# Side-chain changes in a minibinder against a Phytoplasma methyltransferase

The target, a SAM-dependent methyltransferase from Phytoplasma, has the sequence: MFDFEKEKRLKKLKKYAQENKIPIIQDQGLALLLDVISQNKIKNILEIGTAIGYSALAMSSLTTKIDTLERDFINYNLAKNFLKETPYHINVIWAEALIYPTCNLKNYDLIFIDAAKAQYQKLFYKYVPLLKKQGIIIFDNLNLSCFKKAKTTKNNKGIFKKMHIFQTFLTNHPDFTTTFQDVGDGLIISYLKKNLVILKKPPKK

The 73-residue minibinder begins as: MSRADELFDRFRSVVETAVSRNEDVESLFDDLLADFKRANPTVKLPPNVDEDFREAIRQLYEQQKVLQAEARQ

Structure prediction before any mutation:
Amino acid sequence: MFDFEKEKRLKKLKKYAQENKIPIIQDQGLALLLDVISQNKIKNILEIGTAIGYSALAMSSLTTKIDTLERDFINYNLAKNFLKETPYHINVIWAEALIYPTCNLKNYDLIFIDAAKAQYQKLFYKYVPLLKKQGIIIFDNLNLSCFKKAKTTKNNKGIFKKMHIFQTFLTNHPDFTTTFQDVGDGLIISYLKKNLVILKKPPKK
Amino acid sequence: MSRADELFDRFRSVVETAVSRNEDVESLFDDLLADFKRANPTVKLPPNVDEDFREAIRQLYEQQKVLQAEARQ
């Protein structure tokens, strides 16, 4: 269901992020994320990396429940204010995801991770046990399309190596079927093999 | 390490100590808020930032209680 107030808030958030150079998910990546949510009738979502709340709001509906973790207090505070008085169940938690006690969390249909790429394998191990049957875990910004154009330097060489190791790990994981979607900054979508969910092709453009 | 990472770690350390000593979380707010504002002198903050900060420190305090309880198991 289209919600004009939700779209108005999303436009305000996007404008704020652009003006303040705050990274948010690109339109093509967001469209794919929302298609996955719709196609798989996802209700319970864990997000790691709230930023200012753009993707949390975009993923929300009257039937979803979202827990979202943010380490940066300034972002946490902005997200709480942007999401204030919405009718959606979005729980913003100020936390470092690598140490957060997962006994405080639920089980989820979708875990969406948009955090520091060096941490993705540790985050996978920590949070994958919270996936429900037919659960999906998605990682944002792993294709590093901007890094593909940049020359390898001493500073980014370790990131490329860790990402390659992580991608190989997911591809070879015995319990997951993983697809790599080259839209926006890229999404990695991993499905539990006991879940026979067919990935819909990315939206046009 | 980012400034946000360093600040979180400092606050976590202070809160961890307070939990281990069974100190009231309310006693931490003024000093931690002053530290936060000193670390971010040029950041524009909403008028309700003090309330949100207190809530965030309470959340961190409860997280530390759970973590210390798990470590004893």

The site on the target comprises a helical face bearing Phe73, Ile74, Tyr76, Asn77, Leu78, Lys80 and Asn81, a strand running from Val92 to Trp94, and loops containing Arg71, Asp72, Glu96 and Ile99 to Pro101. The binder meets it mainly with its first and fourth helices. All structures here are modeled, and every effect on binding is a prediction drawn from them, not a measurement.

Each mutant changes residues of the binder and is compared with the parent sequence, the best design up to that point.

1. With glutamate in place of Thr42 and glycine in place of Ala56, predicted affinity rises. Position 42, in the third helix, makes no lasting contact in either form. Ala56, in the fourth helix, rests against the target's Phe73, Tyr76 and Trp94, whereas glycine only grazes the last two. Removing the methyl group may let the helix settle against these rings, although neither change is tested alone. This mutant becomes the parent sequence.

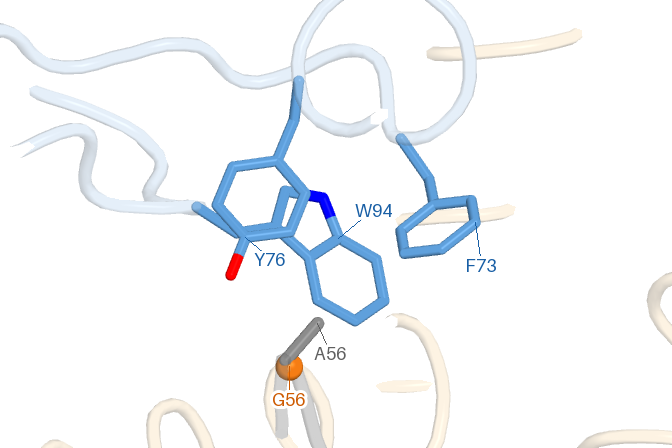
Glycine in place of Ala56 near the target's Phe73, Tyr76 and Trp94, with the old side chain gray, the new residue orange and target residues blue. Dashes in these pictures mark polar contacts in a single prediction; the text goes by what most predictions agree on, which may be fewer bonds.

2. Tyrosine in place of Phe53, phenylalanine in place of Gly56 and leucine in place of Glu70 together make predicted affinity fall sharply. No reliable complex is modeled. In the parent, Phe53 lies against the target's Phe73, and the binder's Glu70 is at the fringe of the interface. A ring at position 56 plausibly crowds the target's Tyr76 and Trp94, but the other changes may contribute. The parent is kept.

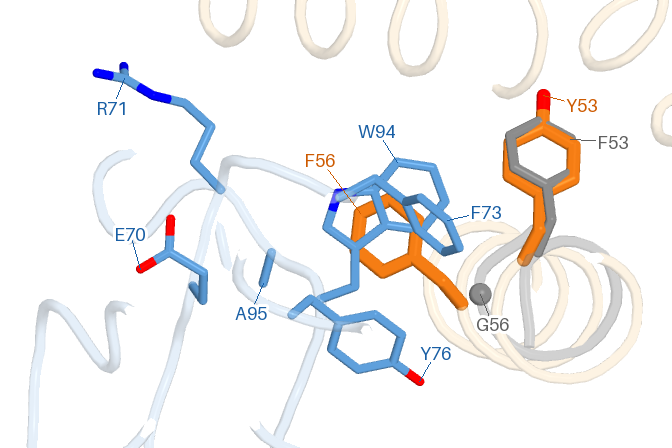
Phenylalanine in place of Gly56 and tyrosine in place of Phe53, overlaid on the parent's pose, with the target's Glu70, Arg71, Phe73, Tyr76, Trp94 and Ala95.

3. For lysine in place of Asn40 and phenylalanine in place of Leu67, predicted affinity decreases greatly. The light touch of loop residue 40 on the target's Ile74 disappears, though the binder's Pro41 now reaches that residue. Leu67 sits against the target's Pro101, while phenylalanine finds no stable partner, suggesting that a rigid ring fits this spot poorly. Both changes are dropped.

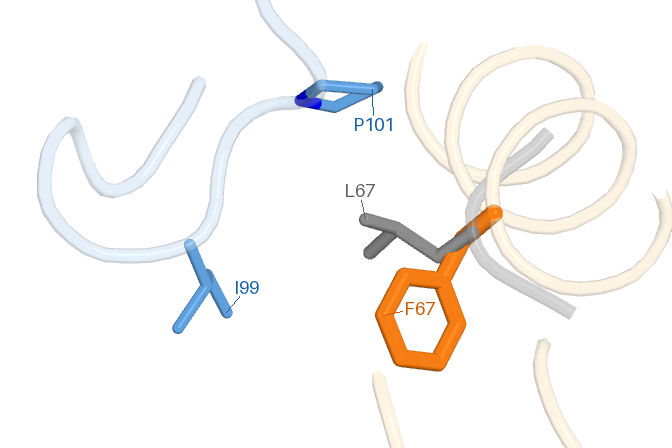
Phenylalanine in place of Leu67, with the target's Ile99 and Pro101.

4. Serine in place of Phe8 and serine in place of Asn48 bring a steep fall in predicted affinity. The model cannot place this binder with confidence. Phe8, in the first helix, nestles among the target's Arg71, Trp94, Ala95 and Glu96, whereas Asn48 only brushes the target's Lys84. Losing the large nonpolar ring is the likelier cause, since serine cannot fill its space. The parent stands.

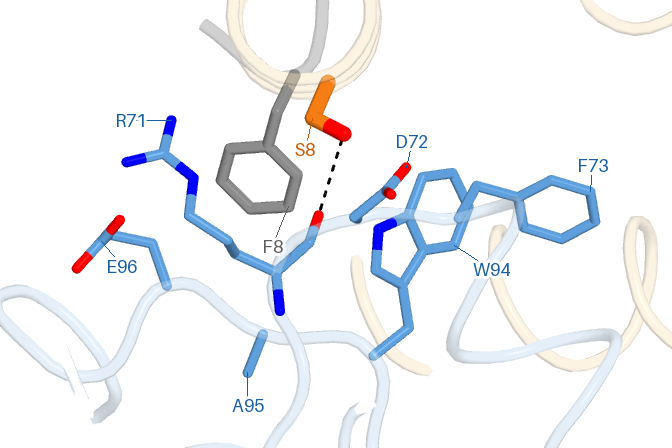
Serine in place of Phe8, with the target's Arg71, Asp72, Phe73, Trp94, Ala95 and Glu96.

5. The next mutant has leucine in place of Ala4, proline in place of Gln63 and isoleucine in place of Leu67, and its predicted affinity falls a long way. No dependable pose emerges. In the parent, Ala4 touches the target's Asp72, and Gln63 hydrogen-bonds to the backbone of the target's Trp94 while lying against Tyr100 and Pro101. Proline cannot reproduce that bond and tends to bend a helix, which could also displace position 67 from the target's Pro101. None is retained.

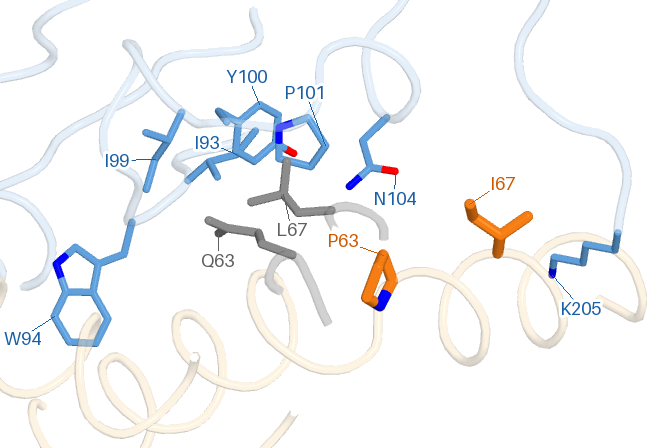
Proline in place of Gln63 and isoleucine in place of Leu67, overlaid on the parent's pose, with the target's Ile93, Trp94, Ile99, Tyr100, Pro101, Asn104 and Lys205.

6. Proline in place of Asp24 and aspartate in place of Glu55 leave predicted affinity essentially unchanged. Loop position 24 has no persistent target contact before or after. The acid at position 55 exchanges a glancing contact with the target's Tyr76 for one with Lys80. Neither position appears to contribute much here, and the parent remains.

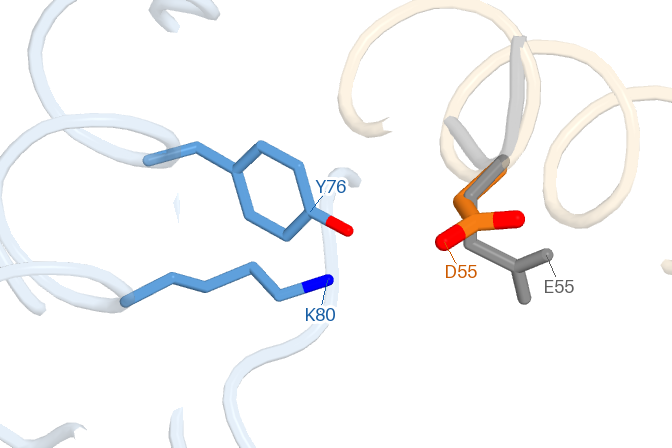
Aspartate in place of Glu55, with the target's Tyr76 and Lys80.

7. With aspartate in place of Val66 and valine in place of Leu67, there is a large decrease in predicted affinity. Both original side chains cover the target's Pro101. Asp66 merely skims the target's Asn104, and the shorter Val67 loses steady contact, so a nonpolar patch is probably left uncovered. The binder's Asp5 also comes near the like charge of the target's Glu96. The mutant is set aside.

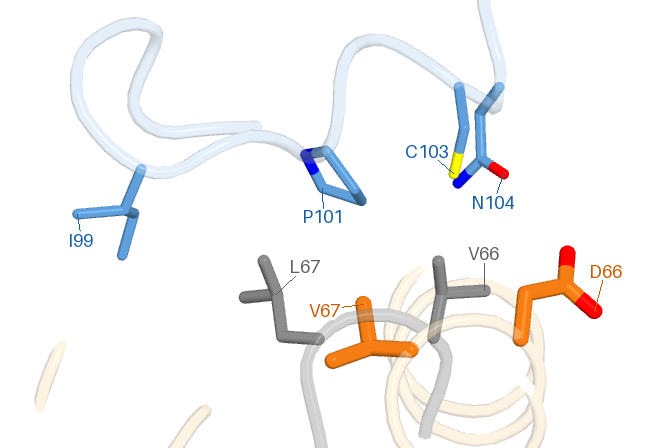
Aspartate in place of Val66 and valine in place of Leu67, with the target's Ile99, Pro101, Cys103 and Asn104.

8. Combining glutamate in place of Asp52, asparagine in place of Gln63 and glycine in place of Leu67, this mutant shows a marked fall in predicted affinity. Its placement on the target is uncertain. Asparagine may be too short to reach the target's Trp94 backbone, glycine has no side chain to offer Pro101, and the longer acid may disturb the hydrogen bond from position 52 to the target's Asn77. These effects cannot be separated, and the parent is kept.

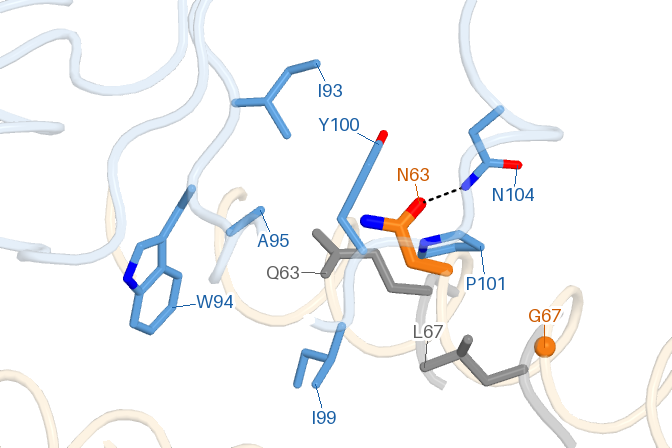
Asparagine in place of Gln63 and glycine in place of Leu67, with the target's Ile93, Trp94, Ala95, Ile99, Tyr100, Pro101 and Asn104.

9. With asparagine in place of Asp52 and leucine in place of Phe53, predicted affinity increases. Asp52 hydrogen-bonds to the target's Asn77; Asn52 bonds to both Asn77 and Asn81 and leans on Lys80, perhaps because an amide can donate as well as accept. Leu53 keeps the contact with the target's Phe73 and adds Trp94. The binder's Pro47 backbone and Asn48 gain hydrogen bonds to the same pair of target asparagines, while its Val43, Pro46 and Ile57 lose some packing. Both changes enter the parent sequence, with the credit undivided.

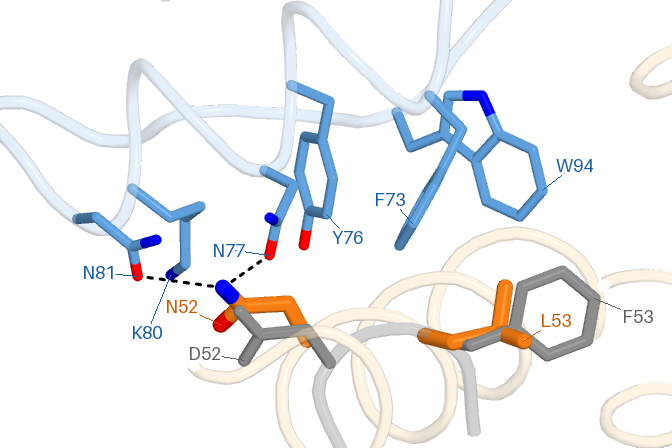
Asparagine in place of Asp52 and leucine in place of Phe53, with the target's Phe73, Tyr76, Asn77, Lys80, Asn81 and Trp94.

10. Given valine in place of Ala4 and leucine in place of Phe8, predicted affinity falls substantially. Val4 still meets the target's Asp72. Leu8 retains the target's Arg71 and Trp94 but no longer reaches Ala95 or Glu96, which suggests that the size and flatness of the ring matter beyond simple hydrophobicity. The binder's Gln59 loses a hydrogen bond to the target's Tyr76, and its Val66 picks up the target's Cys103. Neither change is kept.

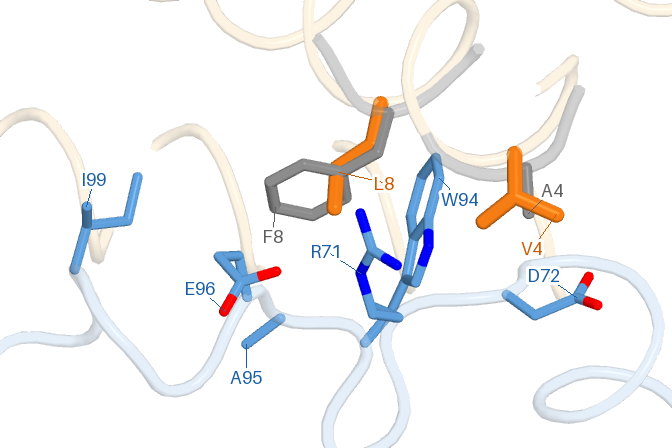
Leucine in place of Phe8 and valine in place of Ala4, with the target's Arg71, Asp72, Trp94, Ala95, Glu96 and Ile99.

11. Leucine in place of Phe36 and alanine in place of Val66 hold predicted affinity about level. In the second helix, Leu36 keeps the target's Phe73 but gives up Ile74, and Ala66 still touches the target's Pro101. Smaller nonpolar side chains seem adequate at both positions. The parent is not replaced.

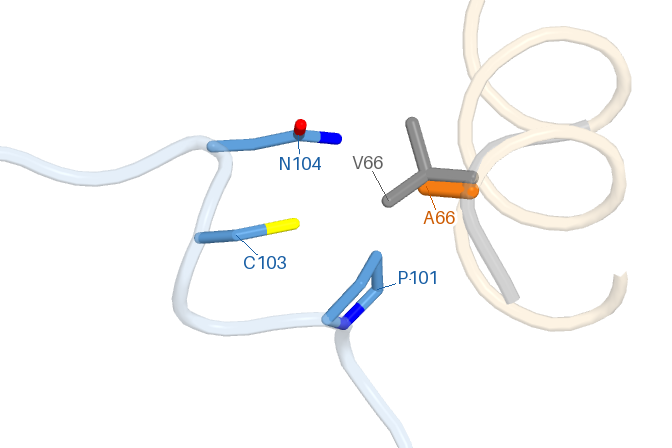
Alanine in place of Val66, with the target's Pro101, Cys103 and Asn104.

12. With asparagine in place of Asp5, phenylalanine in place of Leu53 and alanine in place of Gly56, predicted affinity decreases. Asn5 still touches the target's Arg71 but cannot form the salt bridge, and Phe53 loses the target's Trp94. Ala56 again presses on the target's Phe73, Tyr76 and Trp94, and the binder's Pro46 and Ile57 regain contacts, so added packing does not ensure a better prediction. The result is consistent with a preference for the smaller residues at 53 and 56, though the lost charge complicates that reading. The parent stays.

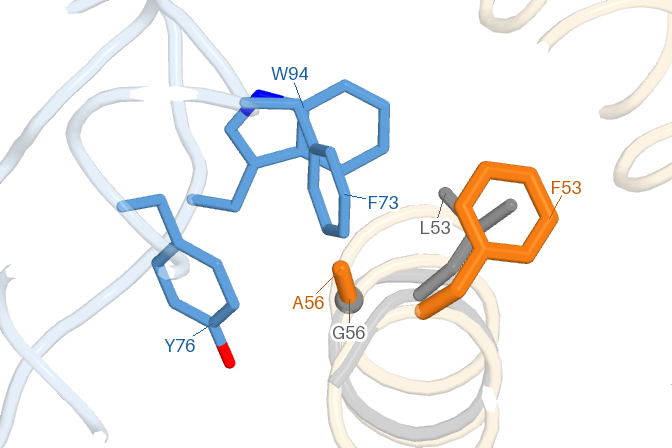
Alanine in place of Gly56 and phenylalanine in place of Leu53, with the target's Phe73, Tyr76 and Trp94.

13. Methionine in place of Gly56 and tryptophan in place of Val66 produce a large fall in predicted affinity. The model finds no convincing arrangement of the chains. Both changes add bulk where the fourth helix approaches the target, beside Tyr76 and Trp94 in one case and Pro101 in the other, and either could hold the helix away. They are discarded.

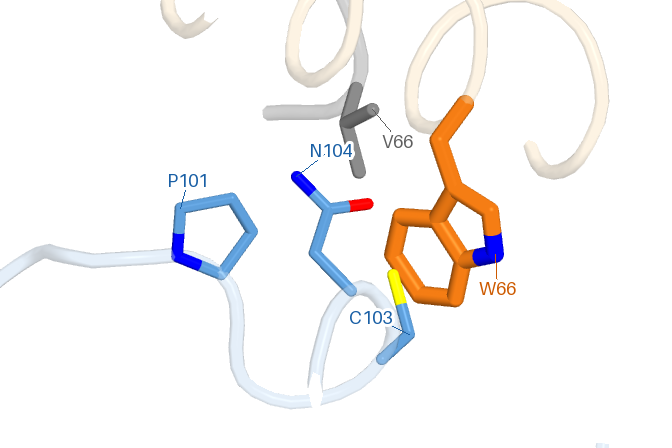
Tryptophan in place of Val66, overlaid on the parent's pose, with the target's Pro101, Cys103 and Asn104.

14. When the binder carries alanine in place of Asp5 and arginine in place of Asn52, predicted affinity decreases steeply. No trustworthy complex results. Alanine removes the acid that pairs with the target's Arg71. Arginine puts a long, positive side chain where a compact amide bonds to the target's Asn77 and Asn81, close to Lys80, so crowding and repulsion are both plausible. The parent is retained.

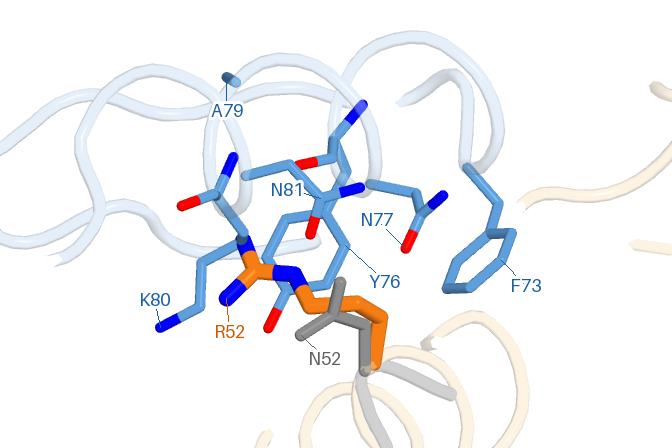
Arginine in place of Asn52, overlaid on the parent's pose, with the target's Phe73, Tyr76, Asn77, Ala79, Lys80 and Asn81.

15. With aspartate in place of Asn52, lysine in place of Gln59 and alanine in place of Val66, predicted affinity again falls heavily. The binding pose is unresolved. Asp52 and Ala66 have each appeared in well-defined complexes, so suspicion rests mostly on Lys59. The parent's glutamine hydrogen-bonds to the target's Tyr76 and to the backbone of Val92 and Trp94; lysine, which can only donate, is unlikely to reproduce that pattern. Nothing is carried forward.

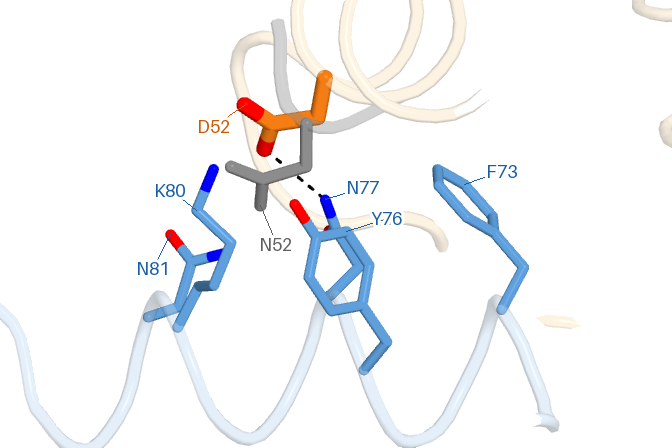
Aspartate in place of Asn52, with the target's Phe73, Tyr76, Asn77, Lys80 and Asn81.

16. Alanine in place of Asp5, leucine in place of Phe36 and methionine in place of Pro46 give a rise in predicted affinity. Loop residue Pro46 touches the target's Leu78, while the longer, flexible methionine also covers Ile74, which Leu36 vacates as it stays on Phe73. This may explain the gain, though methionine is not tested alone. Ala5 scarcely meets the target's Arg71, so its salt bridge appears dispensable, pointing to Arg52 as the problem in mutant 14. The binder's Ile57 regains the target's Trp94 as Leu60 leaves it, and the binder's Pro47 and Gln59 lose hydrogen bonds to the target's Asn77 and Tyr76, respectively. All three changes join the parent sequence.

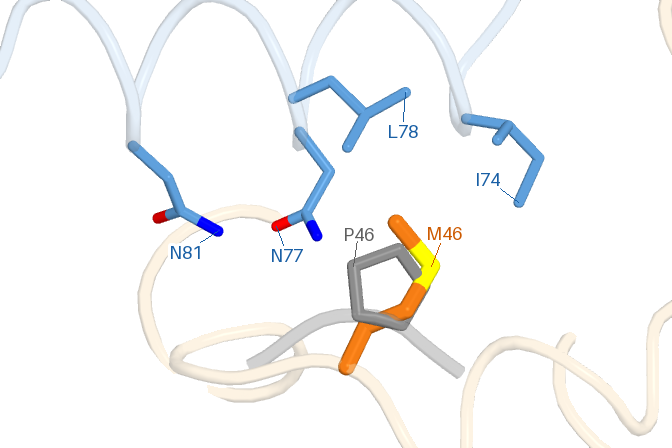
Methionine in place of Pro46, with the target's Ile74, Asn77, Leu78 and Asn81.

17. For lysine in place of Leu53 and isoleucine in place of the binder's Glu70, the decrease in predicted affinity is large. No credible pose is obtained. Glu70 only skirts the target's Cys103, but Leu53 lies against the target's Phe73 and Trp94, where burying a charge would probably be costly. The parent is kept.

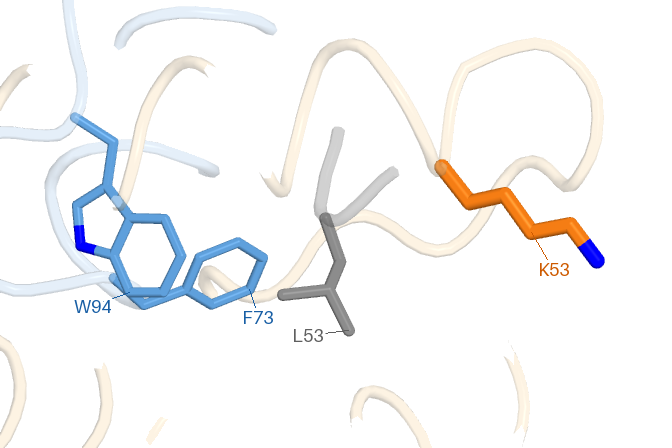
Lysine in place of Leu53, overlaid on the parent's pose, with the target's Phe73 and Trp94.

The best design overall is mutant 16, which also carries the changes of mutants 1 and 9. Its interface is modeled with confidence, and its predicted affinity is far higher than that of the starting binder.

Its sequence is: MSRAAELFDRFRSVVETAVSRNEDVESLFDDLLADLKRANPEVKLMPNVDENLREGIRQLYEQQKVLQAEARQ

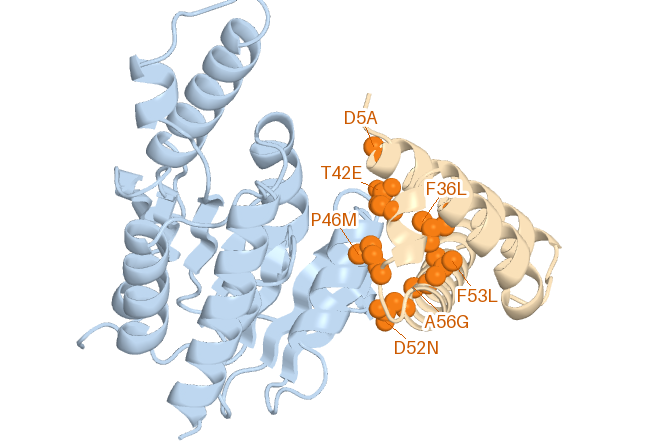
The whole final complex, with the target pale blue, the binder pale orange and side chains that differ from the start as orange spheres.

Because changes always come in groups, the preferences of individual positions remain inferences. The predictions favor nonpolar cover for the target's Phe73 and Trp94, supplied by the binder's aromatic Phe8 and aliphatic Leu53 with support from Phe11, Leu36, Val49 and Ile57, and glycine at position 56. They also favor methionine at 46 over the target's Ile74 and Leu78, and leucine at 67 with a small nonpolar residue at 66 against the target's Pro101.

At the polar parts of the site, the predictions favor neutral amides: the binder's Asn48 and Asn52 at the target's asparagine-bearing helix, and its Gln59 and Gln63 along the backbone of the target's strand. The final model has salt bridges from the binder's Asp9 and Glu55 to the target's Arg71 and Lys80, but an acid at position 5 seems unnecessary. The changes to avoid, on these predictions, are a smaller side chain at 8, bulk at 56 or 66, positive charge at 52, 53 or 59, an acid at 66, and replacement of Gln63 or Leu67.